# Reshaping a nanobody against an HTH-10 family regulator

The starting design is a 126-residue nanobody that rests all three of its CDR loops on a patch of helix, strand and loop. Its target is an HTH-10 family transcription regulator from Halobacteriales, or possibly one domain of it. All structures and binding outcomes here are computed predictions, not laboratory measurements.

Target sequence: MRYVKVSLVPEDGEIDPTGGTVAASPDHNYEAILHTNRLNDGTAVYLLKISGGPDGLDELFEASDNVLSYDISTLRDGVQAYLHTEPTDVGQALHDLTQRHELVIDMPIEYGPNGGISVASIGGEETVKEAIDDIPENLRVELERLSDYDPELQELSAMLTDRQREILDTAAELGYYQVPREATHQDIADHLGLSTTTVGEHLRKIEARMLSEIAG

Starting nanobody: EVQLQASGGGLVQAGGSLRLSCAASGRIRLIIGMAWFRQAPGKEREFVTAILWVDGRTSYTDSVKGRFTISRDNAKNTVYLEMNSLKPEDTAVYYCATDGSLGGDVPEGIDDYDYWGQGTQVTVSS

Co-folded model of the target and the binder:
């Protein structure tokens, strides 16, 4: 089984369950799709993480012809929104892909810059290639990660906070863990907007947490 | 629908150098990796080298290690093969290929690639 992560980047606009209403707002950004299901009548449900706080979201959701019902929960650093929506062309196509192909989507689906999403899947090599070919033409596909699926590594990764995973992923991506090293603490700090001292402390905590599980 | 244009071949003396290039064009959904294969007269096509698009990992057949270097240019959807210290045994038609396996290892099999270029002749004289 393969673990394959791809970026899906739209030519125009943003992938938006509200049909564009939240994407048009300067005050809110999607961070992740935590869960989603398509219902038998073709409508969809989403559990979303959104930045920018709850102010104005009621108005945006009510202004959208695409939103049938919603519920907003306030978090310390954003909101979690439940949406029941009419289908969007992109959303319907992506749900159809998961019905036609023997894939497991590794939730959450994260939003990236430029209105795209990062989708990780677990499946056989040929199944994943076929699914990529079925992705709508108006979405640009880029490979982010390719590896063997290892459930023990997934369990170790789940021990980290979201912030710790972000820092670890950045360090690895920049080549900090290569031999010879291709990045420094300064490179990581610049990328994340942190100090080098803060990066060093976070990496030590991450390493302590993960390596203590491996060390005998 | 994906087309590969290989170029840079020619005649060179033993010990010389050549640089091959291969540009991908047409409808490209996803580049997984690109590879070079070669076929000498009367022989089967054999793997030379490949590079993965996601992380730049490479693989080389033993007979070219230390002499050949593969590299890529993402903006041009192009790979290059720098061939140094050429030997008469390197004489072959060099083919580029793309759309490799989604495996963890760099794919080295002919059947791992879906799209192939027409090839470019490399001749190394004694």
């Amino acid at each position: 089984m393969r673990y394959v992560k791809v970026s899906l980047v739209p030519e125009d606009g943003e992938i938006d369950p509200t049909g564009g209403t939240v994407a048009a707002s300067p005050d809110h950004n999607y961070e992740a799709i935590l869960h989603t299901n398509r219902l038998n009548d073709g409508t969809a449900v989403y559990l979303l993480k959104i930045s920018g706080g709850p102010d104005g979201l009621d108005e945006l959701f009510e202004a959208s012809d695409n939103v049938l019902s919603y519920d907003i929960s306030t978090l310390r650093d954003g909101v979690q929104a439940y949406l029941h929506t009419e289908p969007t062309d992109v959303g319907q196509a992506l749900h159809d892909l998961t019905q036609r192909h023997e894939l497991v989507i590794d939730m959450p689906i994260e939003y990236g810059p430029n209105g795209g999403i990062s989708v990780a899947s677990i499946g056989g090599e040929e199944t994943v290639k076929e699914a990529i070919d079925d992705i709508p033409e108006n979405l640009r596909v880029e490979l982010e990660r390719l590896s063997d699926y290892d459930p023990e590594l997934q369990e170790l990764s789940a021990m980290l906070t979201d912030r710790q995973r972000e820092i670890l992923d950045t360090a690895a991506e920049l080549g900090y863990y290569q031999v010879p090293r291709e990045a420094t603490h300064q490179d990581i700090a610049d990328h994340l907007g942190l100090s080098t001292t803060t990066v060093g402390e976070h990496l030590r905590k991450i390493e302590a947490r993960m390596l203590s599980e491996i060390a005998g | 629908e994906v087309q590969l244009q290989a170029s840079g071949g020619g005649l060179v003396q033993a010990g010389g150098s050549l640089r091959l290039s291969c540009a991908a064009s047409g409808r490209i959904r996803l580049i997984i990796g690109m590879a070079w294969f070669r076929q000498a007269p009367g022989k089967e096509r054999e793997f030379v080298t490949a590079i993965l698009w996601v992380d730049g990992r490479t693989s080389y057949t033993d007979s070219v290690k230390g002499r050949f270097t593969i590299s890529r240019d993402n903006a041009k959807n192009t790979v290059y093969l720098e061939m140094n210290s050429l030997k008469p045994e390197d004489t072959a038609v060099y083919y580029c290929a793309t759309d490799g396996s989604l495996g963890g290892d760099v794919p080295e099999g002919i059947d791992d690639y879906d799209y192939w270029g027409q090839g470019t002749q490399v001749t190394v004289s004694s």

Residues are numbered sequentially along each chain, not by an antibody scheme.

In the binder's CDR1, R27 forms a salt bridge with target E137, R29 hydrogen-bonds to nearby target backbone, and L30 lies between helix and strand. In CDR2, V54 leans on target L143 and E144. In CDR3, S101 hydrogen-bonds to target E125, L102 sits against the helix and target L146, and D114 pairs with target K129.

Each round tests a replacement on the incumbent, the best design so far.

## Round 1: D99→E

Problem: Is D99→E in CDR3 favourable or unfavourable for binding?

Solution: Neither; it is predicted to be neutral. Binder D99 only grazes target K129, and the longer glutamate finds no stable partner. Binder L102 loses its backbone hydrogen bond to target E125 at no evident cost. The starting design remains the incumbent.

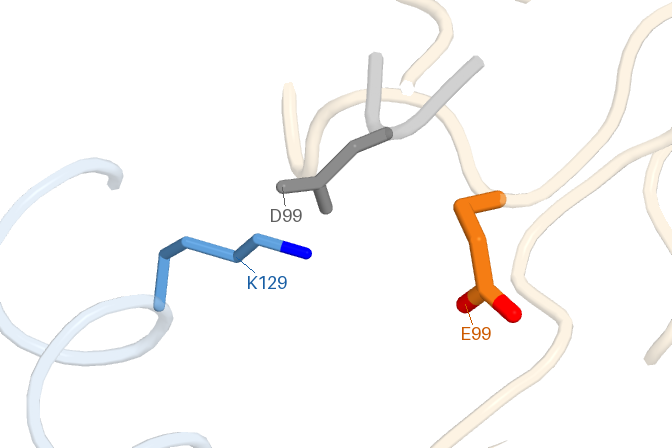
D99→E beside target K129, with the old side chain in gray, the new one in orange and target residues in blue. Only one of the repeated predictions is pictured each time, with dashes for its possible hydrogen bonds; the text goes by what most predictions agree on, which may be fewer bonds.

## Round 2: L30→R

Problem: Is the L30→R variant worse at binding than the incumbent?

Solution: Yes, it is predicted to be worse. This CDR1 leucine nestles against target I132, V141, E142 and L143, whereas the arginine variant cannot be placed reliably. A charged group probably suits this mostly hydrophobic patch poorly. Leucine stays.

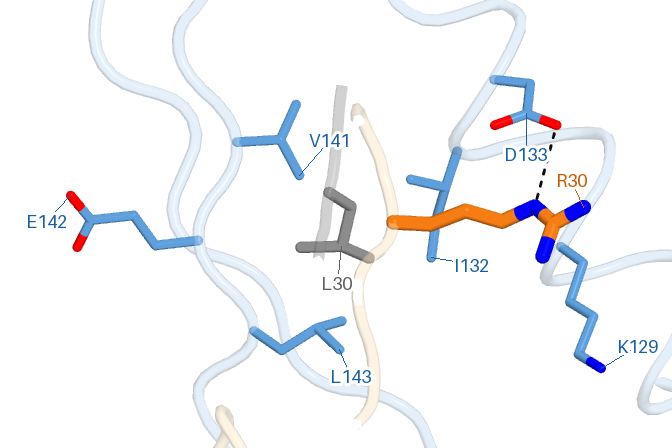
L30→R among target K129, I132, D133, V141, E142 and L143.

## Round 3: G103→H

Problem: Assume G103→H is introduced in CDR3. Is binding predicted to drop?

Solution: No, it is predicted to stay level. Histidine keeps glycine's backbone hydrogen bond to target R2 and adds one to target E125. These bonds use the binder's main chain, which may be why the new side chain matters little. The incumbent is unchanged.

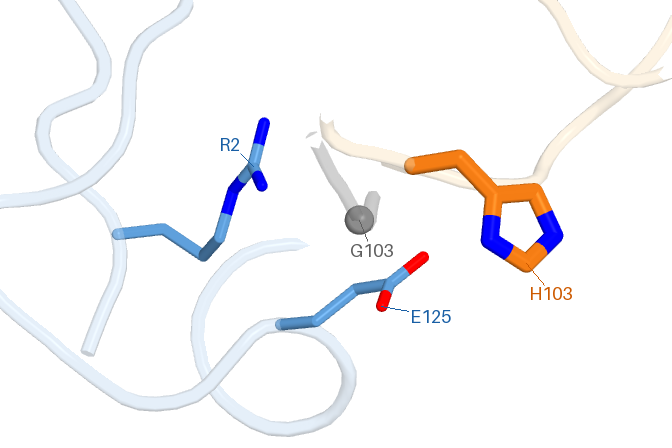
G103→H with target R2 and E125.

## Round 4: L102→N

Problem: Would the nanobody bind better or worse after L102→N?

Solution: Worse, according to the prediction. This CDR3 leucine lies against target E125, V128 and K129 on the helix and L146 on the strand. With asparagine, no trustworthy binding arrangement emerges. A smaller, polar amide is presumably a poor cover for the nonpolar parts of those residues. The replacement is dropped.

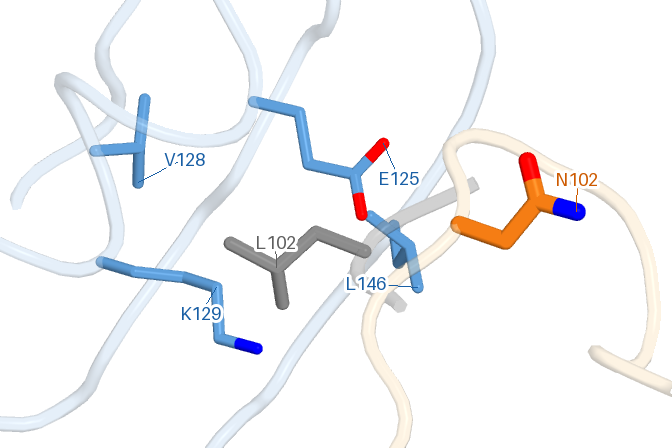
L102→N laid onto the earlier design's pose, with target E125, V128, K129 and L146.

## Round 5: L30→I

Problem: How does L30→I alter the interaction with the target?

Solution: The predicted interaction is enhanced. Isoleucine stays against target I132 and L143 but gives up leucine's contacts with V141 and E142. Hydrogen bonds from binder R29 to target P136 and from binder S101 to target E125 also disappear.

These losses do not explain the gain, though a hydrophobic side chain that branches nearer the backbone may fit the loop better. L30→I is carried forward.

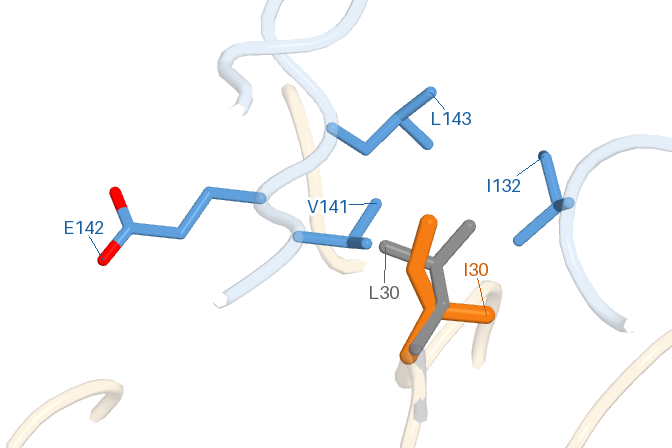
L30→I with target I132, V141, E142 and L143.

## Round 6: L52→R

Problem: Is L52→R in CDR2 favourable or unfavourable for binding?

Solution: Favourable, as modelled. Binder L52 has no lasting contact with the target, but arginine hydrogen-bonds to the backbone of target L146. Its length and hydrogen-bond donors plausibly let it reach a part of the strand that leucine cannot use.

Elsewhere, binder V54 gains contact with target L146, binder I30 meets target V141, and binder R29 recovers its bond to target P136. L52→R joins L30→I in the incumbent.

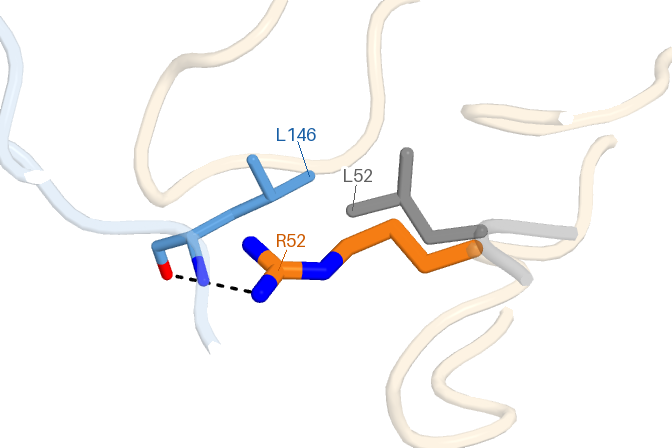
L52→R beside target L146.

## Round 7: W53→M

Problem: Is the W53→M variant worse at binding than the incumbent?

Solution: Yes, it is predicted to be far worse. Neither residue at this CDR2 position touches the target consistently, so direct contacts offer no explanation. The losses appear elsewhere: binder V54 leaves target L146, binder S101 loses a hydrogen bond to target R2, and binder L102 leaves target V4. The large ring may brace the binding loops in a way flexible methionine cannot. Tryptophan stays.

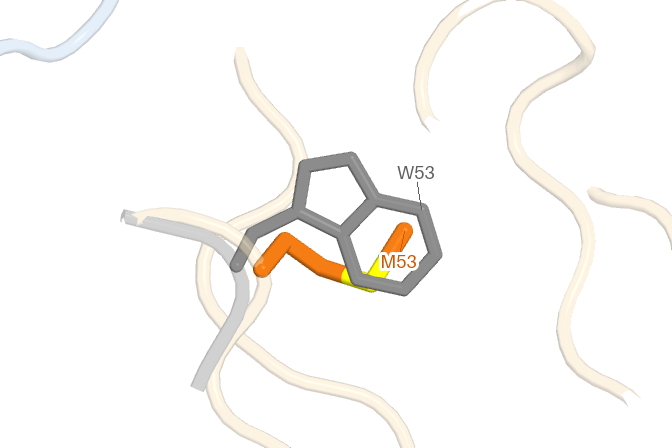
W53→M, with no target residue close enough to be drawn.

## Round 8: G100→L

Problem: Assume G100→L is introduced in CDR3. Is binding predicted to drop?

Solution: Yes, it is predicted to drop. Like glycine, leucine only brushes target K129, but other contacts rearrange. Target L146 gains binder I32 and loses binder V54. Target R2 gains a hydrogen bond with the backbone of binder L102, but loses its packing with that residue and its bond to binder S101. Extra bulk or reduced flexibility may distort the loop. Glycine is kept.

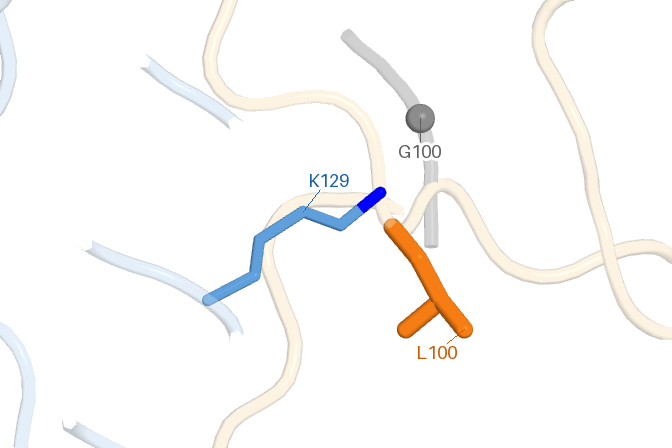
G100→L near target K129, with the old binder laid onto the new pose.

## Round 9: S101→G

Problem: Would the nanobody bind better or worse after S101→G?

Solution: Neither; binding is expected to be similar. This CDR3 serine hydrogen-bonds to target R2 and E125, while glycine hardly reaches E125. The bonds may be worth little because water can satisfy the same groups. The incumbent keeps its serine.

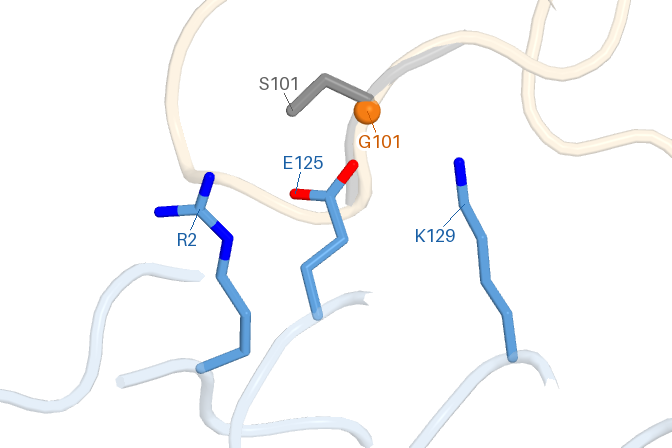
S101→G with target R2, E125 and K129.

## Round 10: G104→N

Problem: How does G104→N in CDR3 alter the interaction with the target?

Solution: The computed interaction is enhanced. Glycine only skims target S147 and D148. Asparagine settles against both and hydrogen-bonds to the backbone and side chain of D148. Binder L102 also gains a main-chain hydrogen bond with the backbone of target S147. A compact polar side chain seems well matched to this polar stretch of strand. G104→N is carried forward.

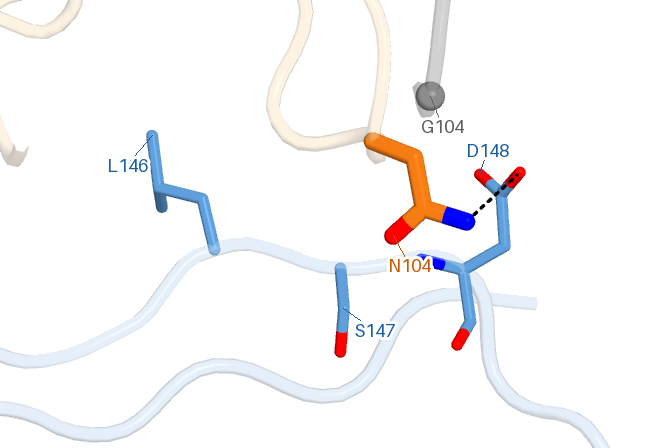
G104→N alongside target L146, S147 and D148.

## Round 11: R29→L

Problem: Is R29→L in CDR1 favourable or unfavourable for binding?

Solution: Strongly unfavourable, by prediction. Binder R29 rests on target I135 and hydrogen-bonds to the backbone of I135, P136 and L139, which a leucine side chain cannot do. The pose shifts, leaving L29 against target E142 with backbone-to-backbone bonds to V141 and L143.

Binder R27 takes over bonds to target P136 and L139, but loses its bond to D133 and trades its E137 salt bridge for simple contact. Binder R52 loses its bond to target L146. Arginine 29 therefore looks like an anchor for the whole pose, and it stays.

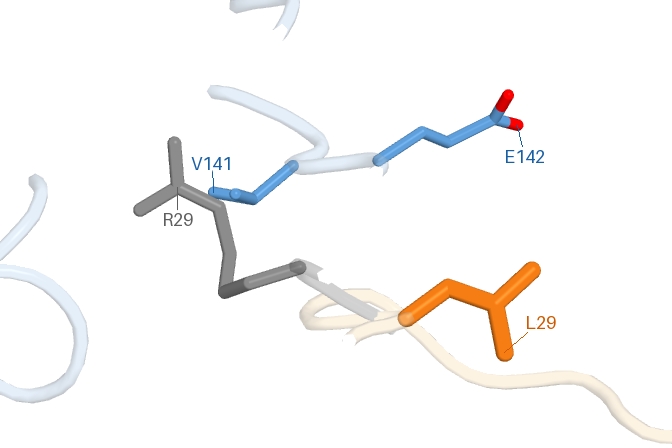
R29→L near target V141 and E142, with the old binder laid onto the new pose.

## Round 12: R29→V

Problem: Is the R29→V variant worse at binding than the incumbent?

Solution: Yes, predicted binding is far worse. The variant has no dependable pose from which to read contacts. Like leucine, valine lacks arginine's reach and hydrogen-bond donors, so it probably cannot hold the target backbone at I135, P136 and L139. The incumbent stands.

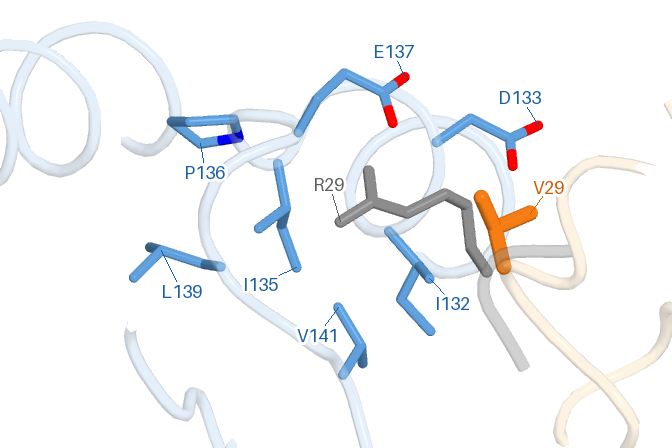
R29→V laid onto the earlier design's pose, with target residues including I135, P136, E137 and L139.

## Round 13: L102→A

Problem: Assume L102→A is introduced. Is binding predicted to drop?

Solution: Yes, a drop is predicted. In the incumbent, binder L102 touches target R2, V4, E125, V128, K129 and L146. Alanine retains that packing only at L146, although its backbone hydrogen-bonds to target R2 and E125. The bond to target S147 goes.

Binder V54 also swaps target L146 for R145, while binder R27 and G100 lose bonds to target D133 and K129 respectively. Together with the asparagine result, this suggests the site needs both size and hydrophobicity. Leucine is kept.

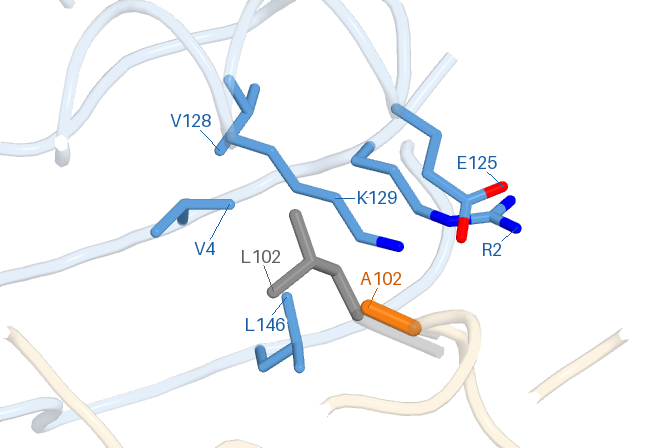
L102→A among target R2, V4, E125, V128, K129 and L146.

## Round 14: N104→S

Problem: Would the nanobody bind better or worse after N104→S?

Solution: Neither; the prediction is about the same. Serine keeps the hydrogen bond to the backbone of target D148, but loses asparagine's bond to that side chain and its close fit against S147 and D148. The shared backbone bond may be the part that counts. The incumbent keeps asparagine.

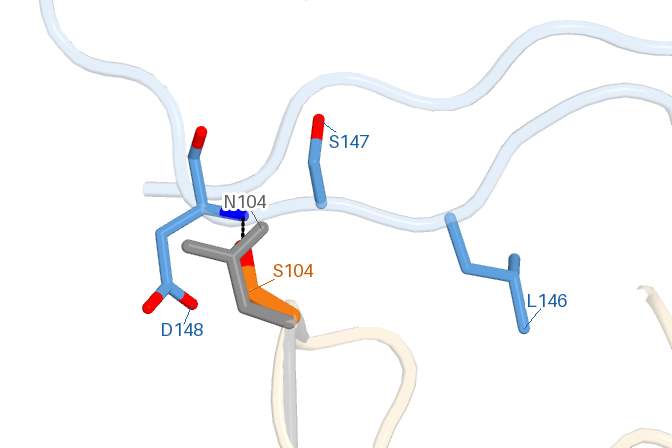
N104→S alongside target L146, S147 and D148.

## The final design: L30→I, L52→R and G104→N

The best design overall is the incumbent from round 10, which carries these three replacements. It is predicted to bind far better than the start, with moderate confidence in the modelled interface.

Final nanobody: EVQLQASGGGLVQAGGSLRLSCAASGRIRIIIGMAWFRQAPGKEREFVTAIRWVDGRTSYTDSVKGRFTISRDNAKNTVYLEMNSLKPEDTAVYYCATDGSLGNDVPEGIDDYDYWGQGTQVTVSS

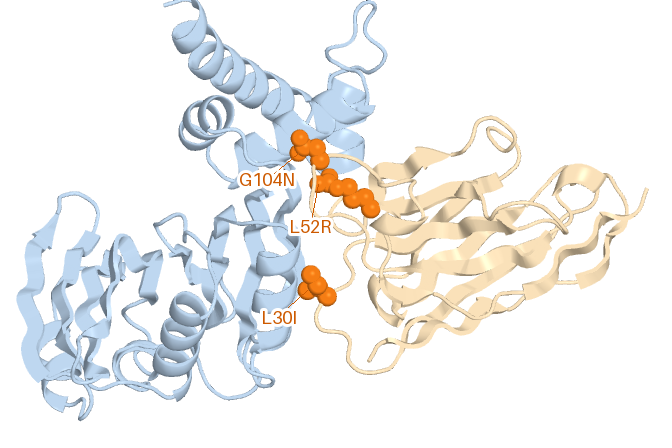
The whole final complex, with the target in pale blue, the binder in pale orange and the side chains changed by L30→I, L52→R and G104→N as orange spheres.

## What this target wants from a binder

The predictions favour hydrophobic side chains between the target's helix and strands: isoleucine at binder position 30, against target I132 and L143, and leucine at binder position 102, near target V4, V128 and L146.

Around these, they favour side chains that hydrogen-bond to target backbone. Binder R29 holds the stretch from target I135 to L139, binder R52 reaches target L146, and asparagine or serine at binder position 104 meets target D148. The salt bridges of binder R27 and D114 appear in both the starting and final models, but their value is untested.

The binder appears to tolerate glutamate at 99, glycine at 101 and histidine at 103, without gain. The predictions argue against arginine at 30, a small or polar residue at 102, and especially an aliphatic residue at 29. They also favour keeping binder W53 and G100, which have little direct contact with the target but may hold the loops in shape.